# Side-chain swaps in an antibody against a Thermofilum DUF424 protein

The starting design is an antibody Fv that sits against a DUF424 family protein from Thermofilum sp., mainly through its heavy-chain loops.

Target: MPVARSMQREGAMCYVKVHKVGNDTVVALCDAELLGQEILIGDRLKIRISREFYSGELIPLSSLWEYVEKATVINAFGNAVVEELARRIAAVRHAAVNLGGVLHVQLLLR

Starting design: VH: QVQLVQSGAEVVKPGASVKVSCKASGYFIGIATTHWVRQAPGQGLEWIGSIYPIFELINYAQKFQGRATLTVDTSISTAYMELSRLRSDDTAVYYCTRGLGFQSFGFQVWGKGTTVTVSS VL: DIVMTQTPLSLSVTPGQPASISCKSSQSLLNSNGYTYLSWYLQKPGQSPQSLIYKVSNRFSGVPDRFSGSGSGTDFTLKISRVEAEDVGVYYCGQDSLLQLTFGSGTKVEIK

Computed backbone of the complex, before any changes:
Amino acid sequence: MPVARSMQREGAMCYVKVHKVGNDTVVALCDAELLGQEILIGDRLKIRISREFYSGELIPLSSLWEYVEKATVINAFGNAVVEELARRIAAVRHAAVNLGGVLHVQLLLR
Amino acid sequence: QVQLVQSGAEVVKPGASVKVSCKASGYFIGIATTHWVRQAPGQGLEWIGSIYPIFELINYAQKFQGRATLTVDTSISTAYMELSRLRSDDTAVYYCTRGLGFQSFGFQVWGKGTTVTVSS
Amino acid sequence: DIVMTQTPLSLSVTPGQPASISCKSSQSLLNSNGYTYLSWYLQKPGQSPQSLIYKVSNRFSGVPDRFSGSGSGTDFTLKISRVEAEDVGVYYCGQDSLLQLTFGSGTKVEIK
Repeated sequence: MPVARSMQREGAMCYVKVHKVGNDTVVALCDAELLGQEILIGDRLKIRISREFYSGELIPLSSLWEYVEKATVINAFGNAVVEELARRIAAVRHAAVNLGGVLHVQLLLR
Repeated sequence: QVQLVQSGAEVVKPGASVKVSCKASGYFIGIATTHWVRQAPGQGLEWIGSIYPIFELINYAQKFQGRATLTVDTSISTAYMELSRLRSDDTAVYYCTRGLGFQSFGFQVWGKGTTVTVSS
Repeated sequence: DIVMTQTPLSLSVTPGQPASISCKSSQSLLNSNGYTYLSWYLQKPGQSPQSLIYKVSNRFSGVPDRFSGSGSGTDFTLKISRVEAEDVGVYYCGQDSLLQLTFGSGTKVEIK
């Protein structure tokens, strides 16, 4: 019981992938359970959370800040990663969109 | 800094296909939305479709569904628009343009256009 | 599809005078996140379109401050406070709601 409860709380994970293009450092973040999944928007539109774009290193959610610190662009997909970003970056709450019950945000940081 | 360089003019016969390229520089094409818009002589702007690589989504105007095919090759930073079963009323200048995000900011950068002439 | 209706279809302006272009949508462009994805474009003679305004009132980098956008819901306006010779061309409004992009028919602006 104590071990399982502790691991569930500390087991929140996300994917991070860094894309460097010219002077940009794009940090792609995705809730661990969303990678490659389809999301239905409304009753007709399906999107897929791209493995090519988001599939990188699996990290604890709290560790995403080490990557964000160096980013010029953030692209995040998932309620956990977006809500974690919103704790320190106020603009996230205004820029995020809800896609079929899942939050997504892209921000230009500098 | 950001540029979209399109392929050269095409003259094609009715019933054929055309594939227009759009090479992006200065950004990772994988984070950008690429939109395709055409303009027939003396006419306004007409949206063909959009490709959203981060969502593996391609969305077409209904008029072009089944005739247009949009692709992106991130290894060479190039987007493509192919239009099949061409008719004379497909004669137009075809533009690629870049947006960021899903529904934000409009079109940030436009290509110079590719003239496609459909002539029998 | 959301229909975009522009008025007037053409406009002849004395240099230095203001100009105003209306764009009306067949339904509200207000998104659930509070933003309105309405943009304005200019196509100068012989050129590709260029973007002027996004999200109703935000100027793209390099666009002079004599261009301003306003409006909400279904009614939008582009204003040019003092028309200059370089402002001639065809102006389009466009919307990006529900992933189905549509444009107005255009407003040709000329100097007389």

Numbering runs sequentially along each chain, not by an antibody scheme. The structures and binding effects described here may be plausible, but all are computed and none is measured.

In CDR-H1, heavy-chain F28 and I31 cover a patch formed by target H19, V21, V26 and F53. In CDR-H2, heavy-chain F55 lies against target I47, F77 and H104, while heavy-chain E56 makes a salt bridge with target R48. From CDR-H3, heavy-chain F102 reaches target I41, I47 and L99. The light chain touches target H94 and L45.

Each trial alters the reference, meaning the best design so far, and is compared with it.

## Trial 1

Q: Does heavy-chain F107L reduce the predicted hold on the target?

A: No, the modelled hold becomes firmer, and this variant becomes the reference. Neither side chain at this CDR-H3 position keeps contact with the target. Elsewhere, heavy-chain I31 gains contact with target V73 and a backbone hydrogen bond to target Q106, heavy-chain F55 reaches target Y54, and CDR-H2 lets go of target S50. The benefit is presumably indirect.

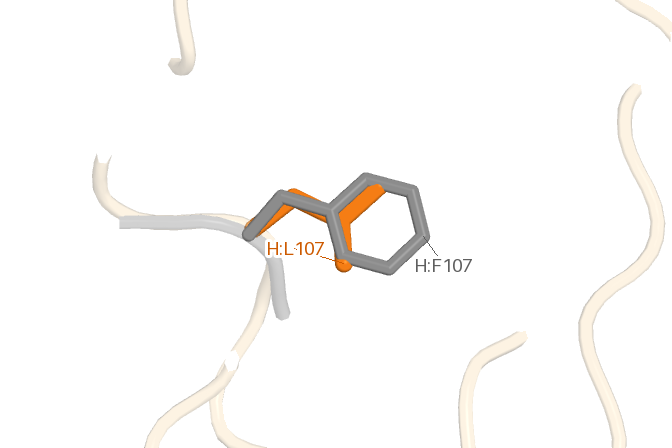
Heavy-chain F107L, with the old binder laid onto the new pose, the old side chain gray and the new one orange; target residues, blue in close-ups, are too distant to draw here. Only one of the repeated predictions is pictured each time, with dashes for its possible hydrogen bonds; a bond that most other predictions lack is treated as absent in the text.

## Trial 2

Q: What is the predicted binding consequence of heavy-chain L100I/light-chain N33L?

A: Decline. In CDR-H3, the isoleucine settles against target Q106 and L108, which leucine only grazes. In CDR-L1, the new leucine meets target V97 and N98, where asparagine only brushes target A96 and V97. These closer contacts do not explain the loss, and neither swap can be blamed alone.

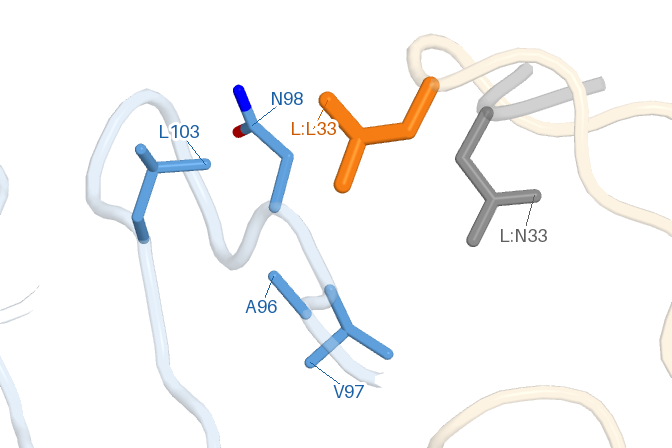
Light-chain N33L beside target A96, V97, N98 and L103.

## Trial 3

Q: Is the binder predicted to bind better with light-chain L98I?

A: No, worse. This CDR-L3 position goes from having no lasting contact to touching target L45. However, heavy-chain I31 loses its backbone hydrogen bond to target Q106, and heavy-chain F55 leaves target Y54. Those losses may outweigh the local gain.

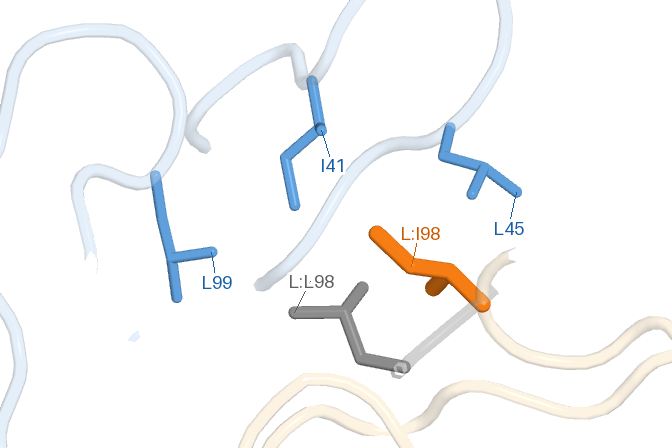
Light-chain L98I near target I41, L45 and L99.

## Trial 4

Q: Would replacing the reference with the heavy-chain I54V variant improve predicted binding?

A: No, it is a lateral change, so the reference stays. In CDR-H2, valine keeps isoleucine's contact with target F53 and adds target Y54, while neighboring contacts are traded. Either branched, nonpolar side chain seems adequate here.

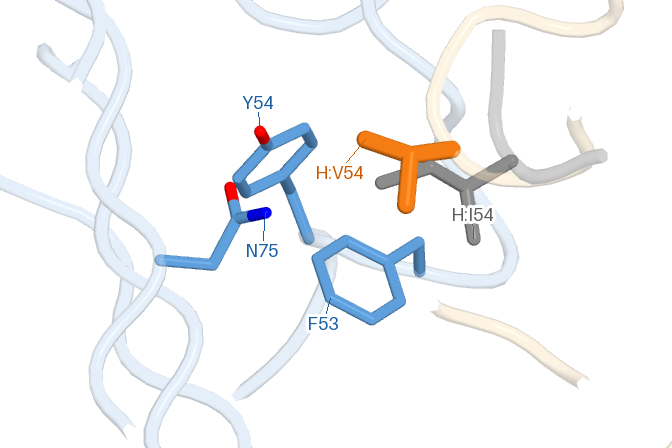
Heavy-chain I54V beside target F53, Y54 and N75.

## Trial 5

Q: Does heavy-chain F55E weaken the modelled hold on the target?

A: Yes, the predicted hold is greatly reduced. The CDR-H2 phenylalanine nestles among target I47, Y54, F77 and H104. Glutamate still touches target I47 and forms hydrogen bonds with target H104 and the target R48 backbone, but it loses the ring's aromatic packing. Placing a charge in this largely nonpolar site probably costs more than those bonds return.

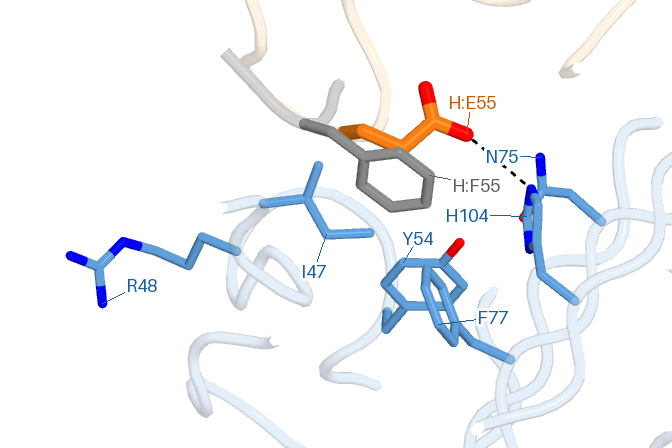
Heavy-chain F55E among target I47, R48, Y54, F77 and H104.

## Trial 6

Q: What verdict describes the computed effect of heavy-chain G30A/T33S on binding?

A: Improvement. Both swaps are carried into the new reference. Neither CDR-H1 position holds a target contact, before or after. Elsewhere, CDR-H2 regains target S50 and heavy-chain F102 reaches target L45, while some contacts with target V73, Y54 and I47 lapse. Alanine restricts a backbone more than glycine does, so loop shape may matter, but neither swap is tested alone.

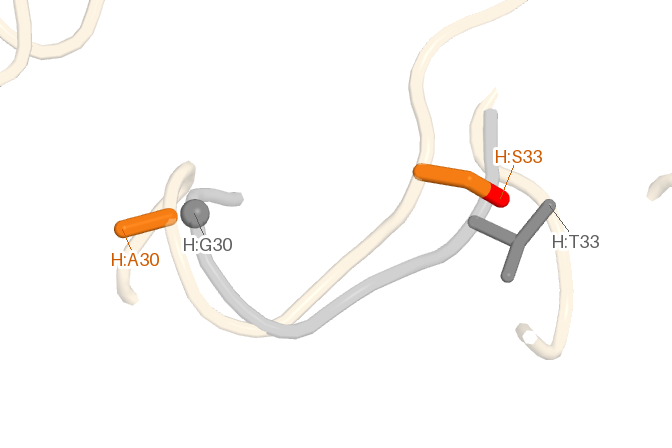
Heavy-chain G30A/T33S, with no target residue near enough to draw.

## Trial 7

Q: Is binding expected to be better with heavy-chain Q103V?

A: No, worse. The CDR-H3 glutamine lies along target V97, V105 and Q106 and hydrogen-bonds to the target Q106 backbone. Valine manages only a glancing touch on target V97. It apparently lacks both the reach and the polar tip that this site rewards.

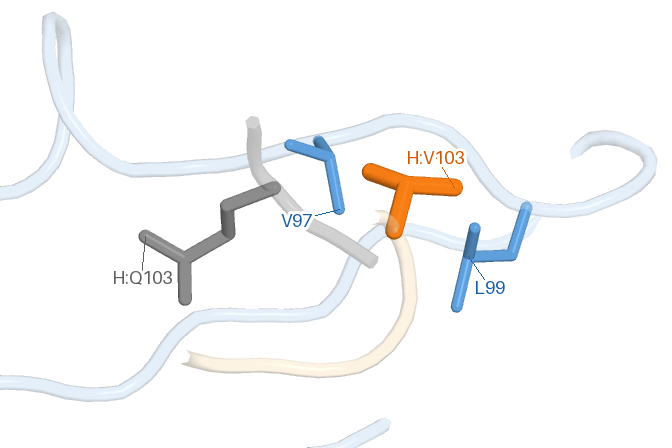
Heavy-chain Q103V near target V97 and L99, with the old binder laid onto the new pose.

## Trial 8

Q: Would trading the reference for the heavy-chain F28L variant improve modelled binding?

A: No, it is a setback. The CDR-H1 phenylalanine spans target H19, V21, V26 and F53. Leucine keeps the others but loses target F53, suggesting that nonpolar character is not enough without the ring's size and shape.

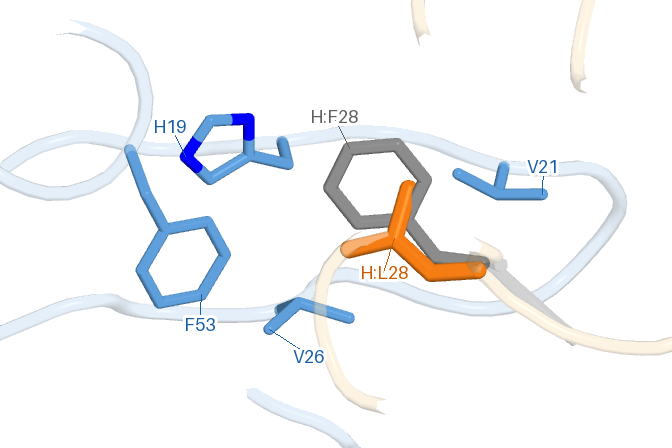
Heavy-chain F28L against target H19, V21, V26 and F53.

## Trial 9

Q: Does heavy-chain I31A loosen the predicted grip on the target?

A: Yes, the computed grip is reduced. The CDR-H1 isoleucine rests against target F53 and Q106, with a backbone hydrogen bond to the latter. Alanine retains only target F53, and heavy-chain F55 and F102 lose target H104 and L45, respectively. A methyl group probably leaves this space underfilled.

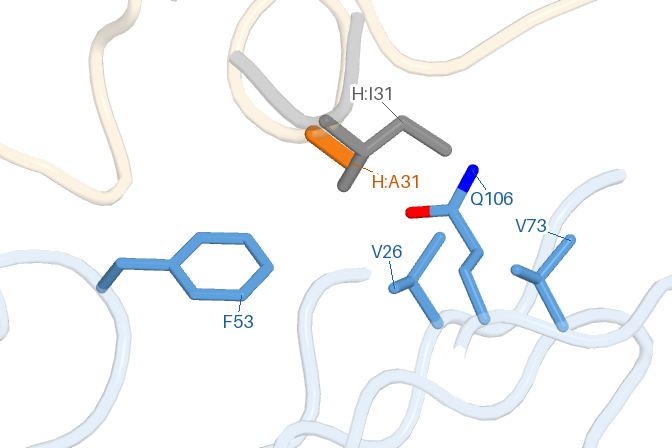
Heavy-chain I31A near target V26, F53, V73 and Q106.

## Trial 10

Q: How does heavy-chain I31D affect predicted binding?

A: Decline. Aspartate touches target V26 and F53, keeps the backbone hydrogen bond, and adds hydrogen bonds to target N75 and Q106. Isoleucine's packing against target Q106 disappears, as does the contact of heavy-chain F102 with target L45. The new bonds likely cannot repay the cost of moving a charge out of water.

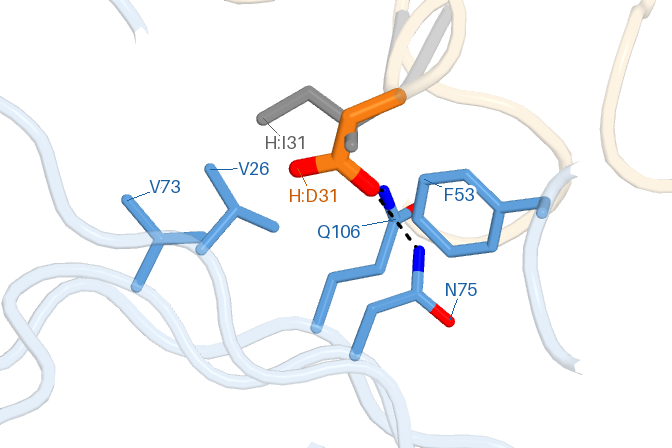
Heavy-chain I31D among target V26, F53, V73, N75 and Q106.

## Trial 11

Q: Does the modelled binder bind better with heavy-chain F28G?

A: No, far worse. Without a side chain, this position gives up target H19, V26 and F53 and only skims target V21. Heavy-chain Y27 picks up target D24, but CDR-H3 contacts with target L45 and V97 lapse. The series from phenylalanine through leucine to glycine suggests that this patch rewards broad coverage.

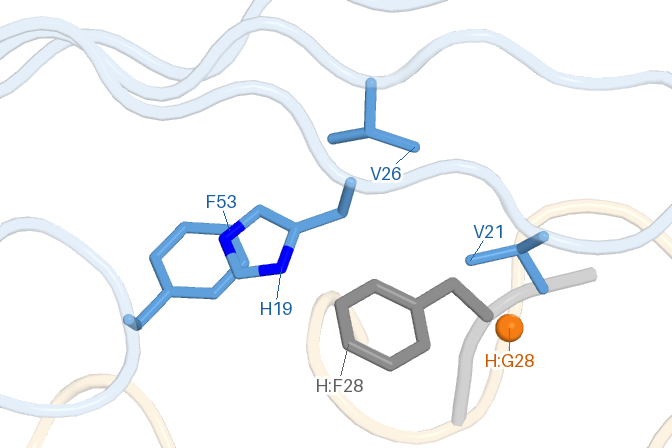
Heavy-chain F28G facing target H19, V21, V26 and F53.

## Trial 12

Q: Would the heavy-chain L57F variant improve on the reference in predicted binding?

A: No, it is a step back. The CDR-H2 leucine touches target L45, and phenylalanine adds target I47. Light-chain Y35 also gains a hydrogen bond to the target H94 backbone. Yet heavy-chain F28, E56 and F102 lose contact with target V26, S50 and L45, respectively. The bulkier ring may unsettle the surrounding fit.

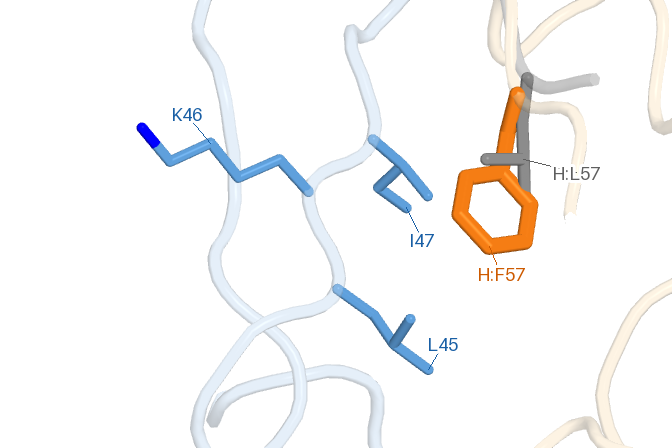
Heavy-chain L57F beside target L45, K46 and I47.

## Trial 13

Q: Is heavy-chain I31T expected to reduce the hold on the target?

A: Yes, the predicted hold weakens. Threonine is branched like isoleucine, touches target V26 and F53, and preserves the backbone hydrogen bond to target Q106. Like alanine and aspartate, though, it no longer packs against that residue. Together, these swaps suggest a preference for isoleucine's nonpolar bulk.

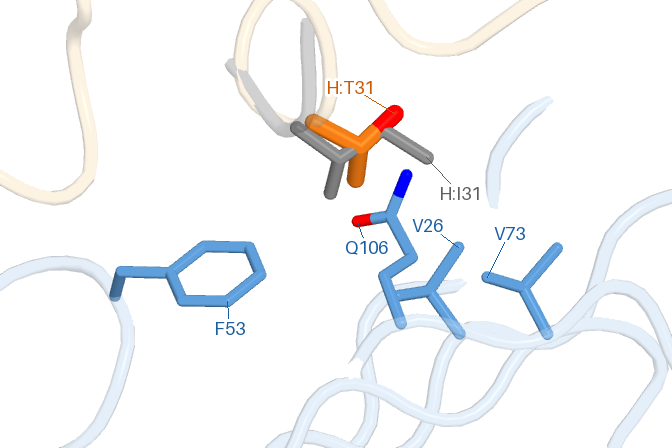
Heavy-chain I31T near target V26, F53, V73 and Q106.

## Trial 14

Q: What verdict sums up the predicted binding effect of light-chain L99G?

A: Improvement. This variant becomes the reference. The CDR-L3 leucine touches target L45, whereas glycine makes no lasting contact. The contacts do not explain the gain, though extra room or loop flexibility might.

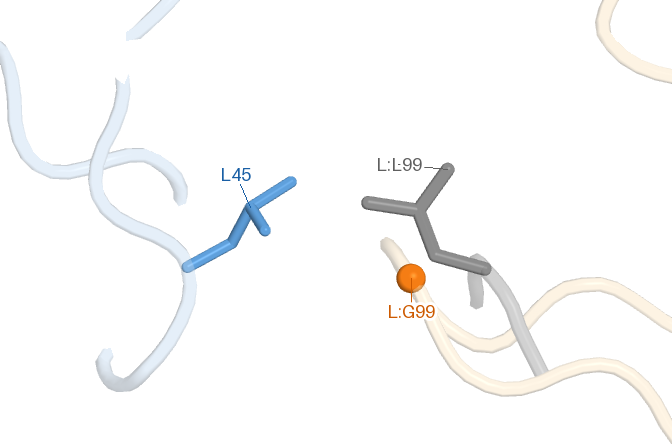
Light-chain L99G near target L45.

## The resulting design

The best design overall carries heavy-chain G30A/T33S/F107L and light-chain L99G. It is predicted to bind far better than the starting design, and its interface is modelled with confidence.

Final design: VH: QVQLVQSGAEVVKPGASVKVSCKASGYFIAIASTHWVRQAPGQGLEWIGSIYPIFELINYAQKFQGRATLTVDTSISTAYMELSRLRSDDTAVYYCTRGLGFQSFGLQVWGKGTTVTVSS VL: DIVMTQTPLSLSVTPGQPASISCKSSQSLLNSNGYTYLSWYLQKPGQSPQSLIYKVSNRFSGVPDRFSGSGSGTDFTLKISRVEAEDVGVYYCGQDSLGQLTFGSGTKVEIK

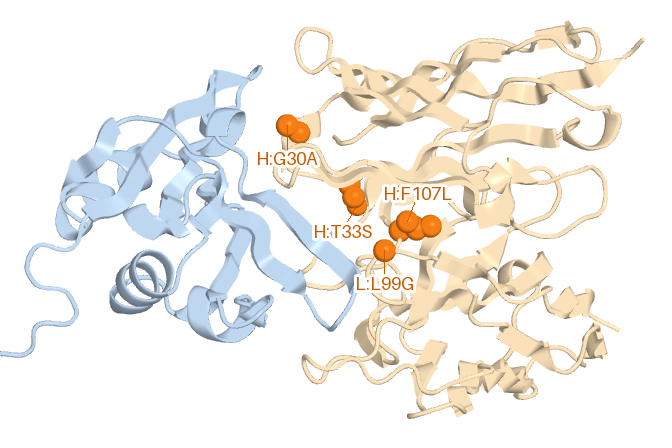
The whole final complex, with the target pale blue, the binder pale orange and side chains that differ from the start as orange spheres.

## What this target wants from a binder

The predictions favor aromatic rings at heavy-chain 28, over target H19, V21, V26 and F53, and at heavy-chain 55, against target I47, F77 and H104. They favor nonpolar isoleucine at heavy-chain 31, beside target F53 and Q106, and a long, hydrogen-bonding glutamine at heavy-chain 103, reaching the target Q106 backbone.

Heavy-chain 54 accepts isoleucine or valine, while heavy-chain 57 prefers leucine to phenylalanine. The salt bridge from heavy-chain E56 to target R48 and the nonpolar contacts of heavy-chain F102 also support the modelled interface, though neither position is varied.

The predictions argue against shrinking heavy-chain 28, 31 or 103, placing acidic side chains at heavy-chain 31 or 55, and adding contacts for their own sake. Every retained swap lies at a position that ends up without lasting target contact, so the favored approach is to keep the anchoring side chains and adjust the loops around them.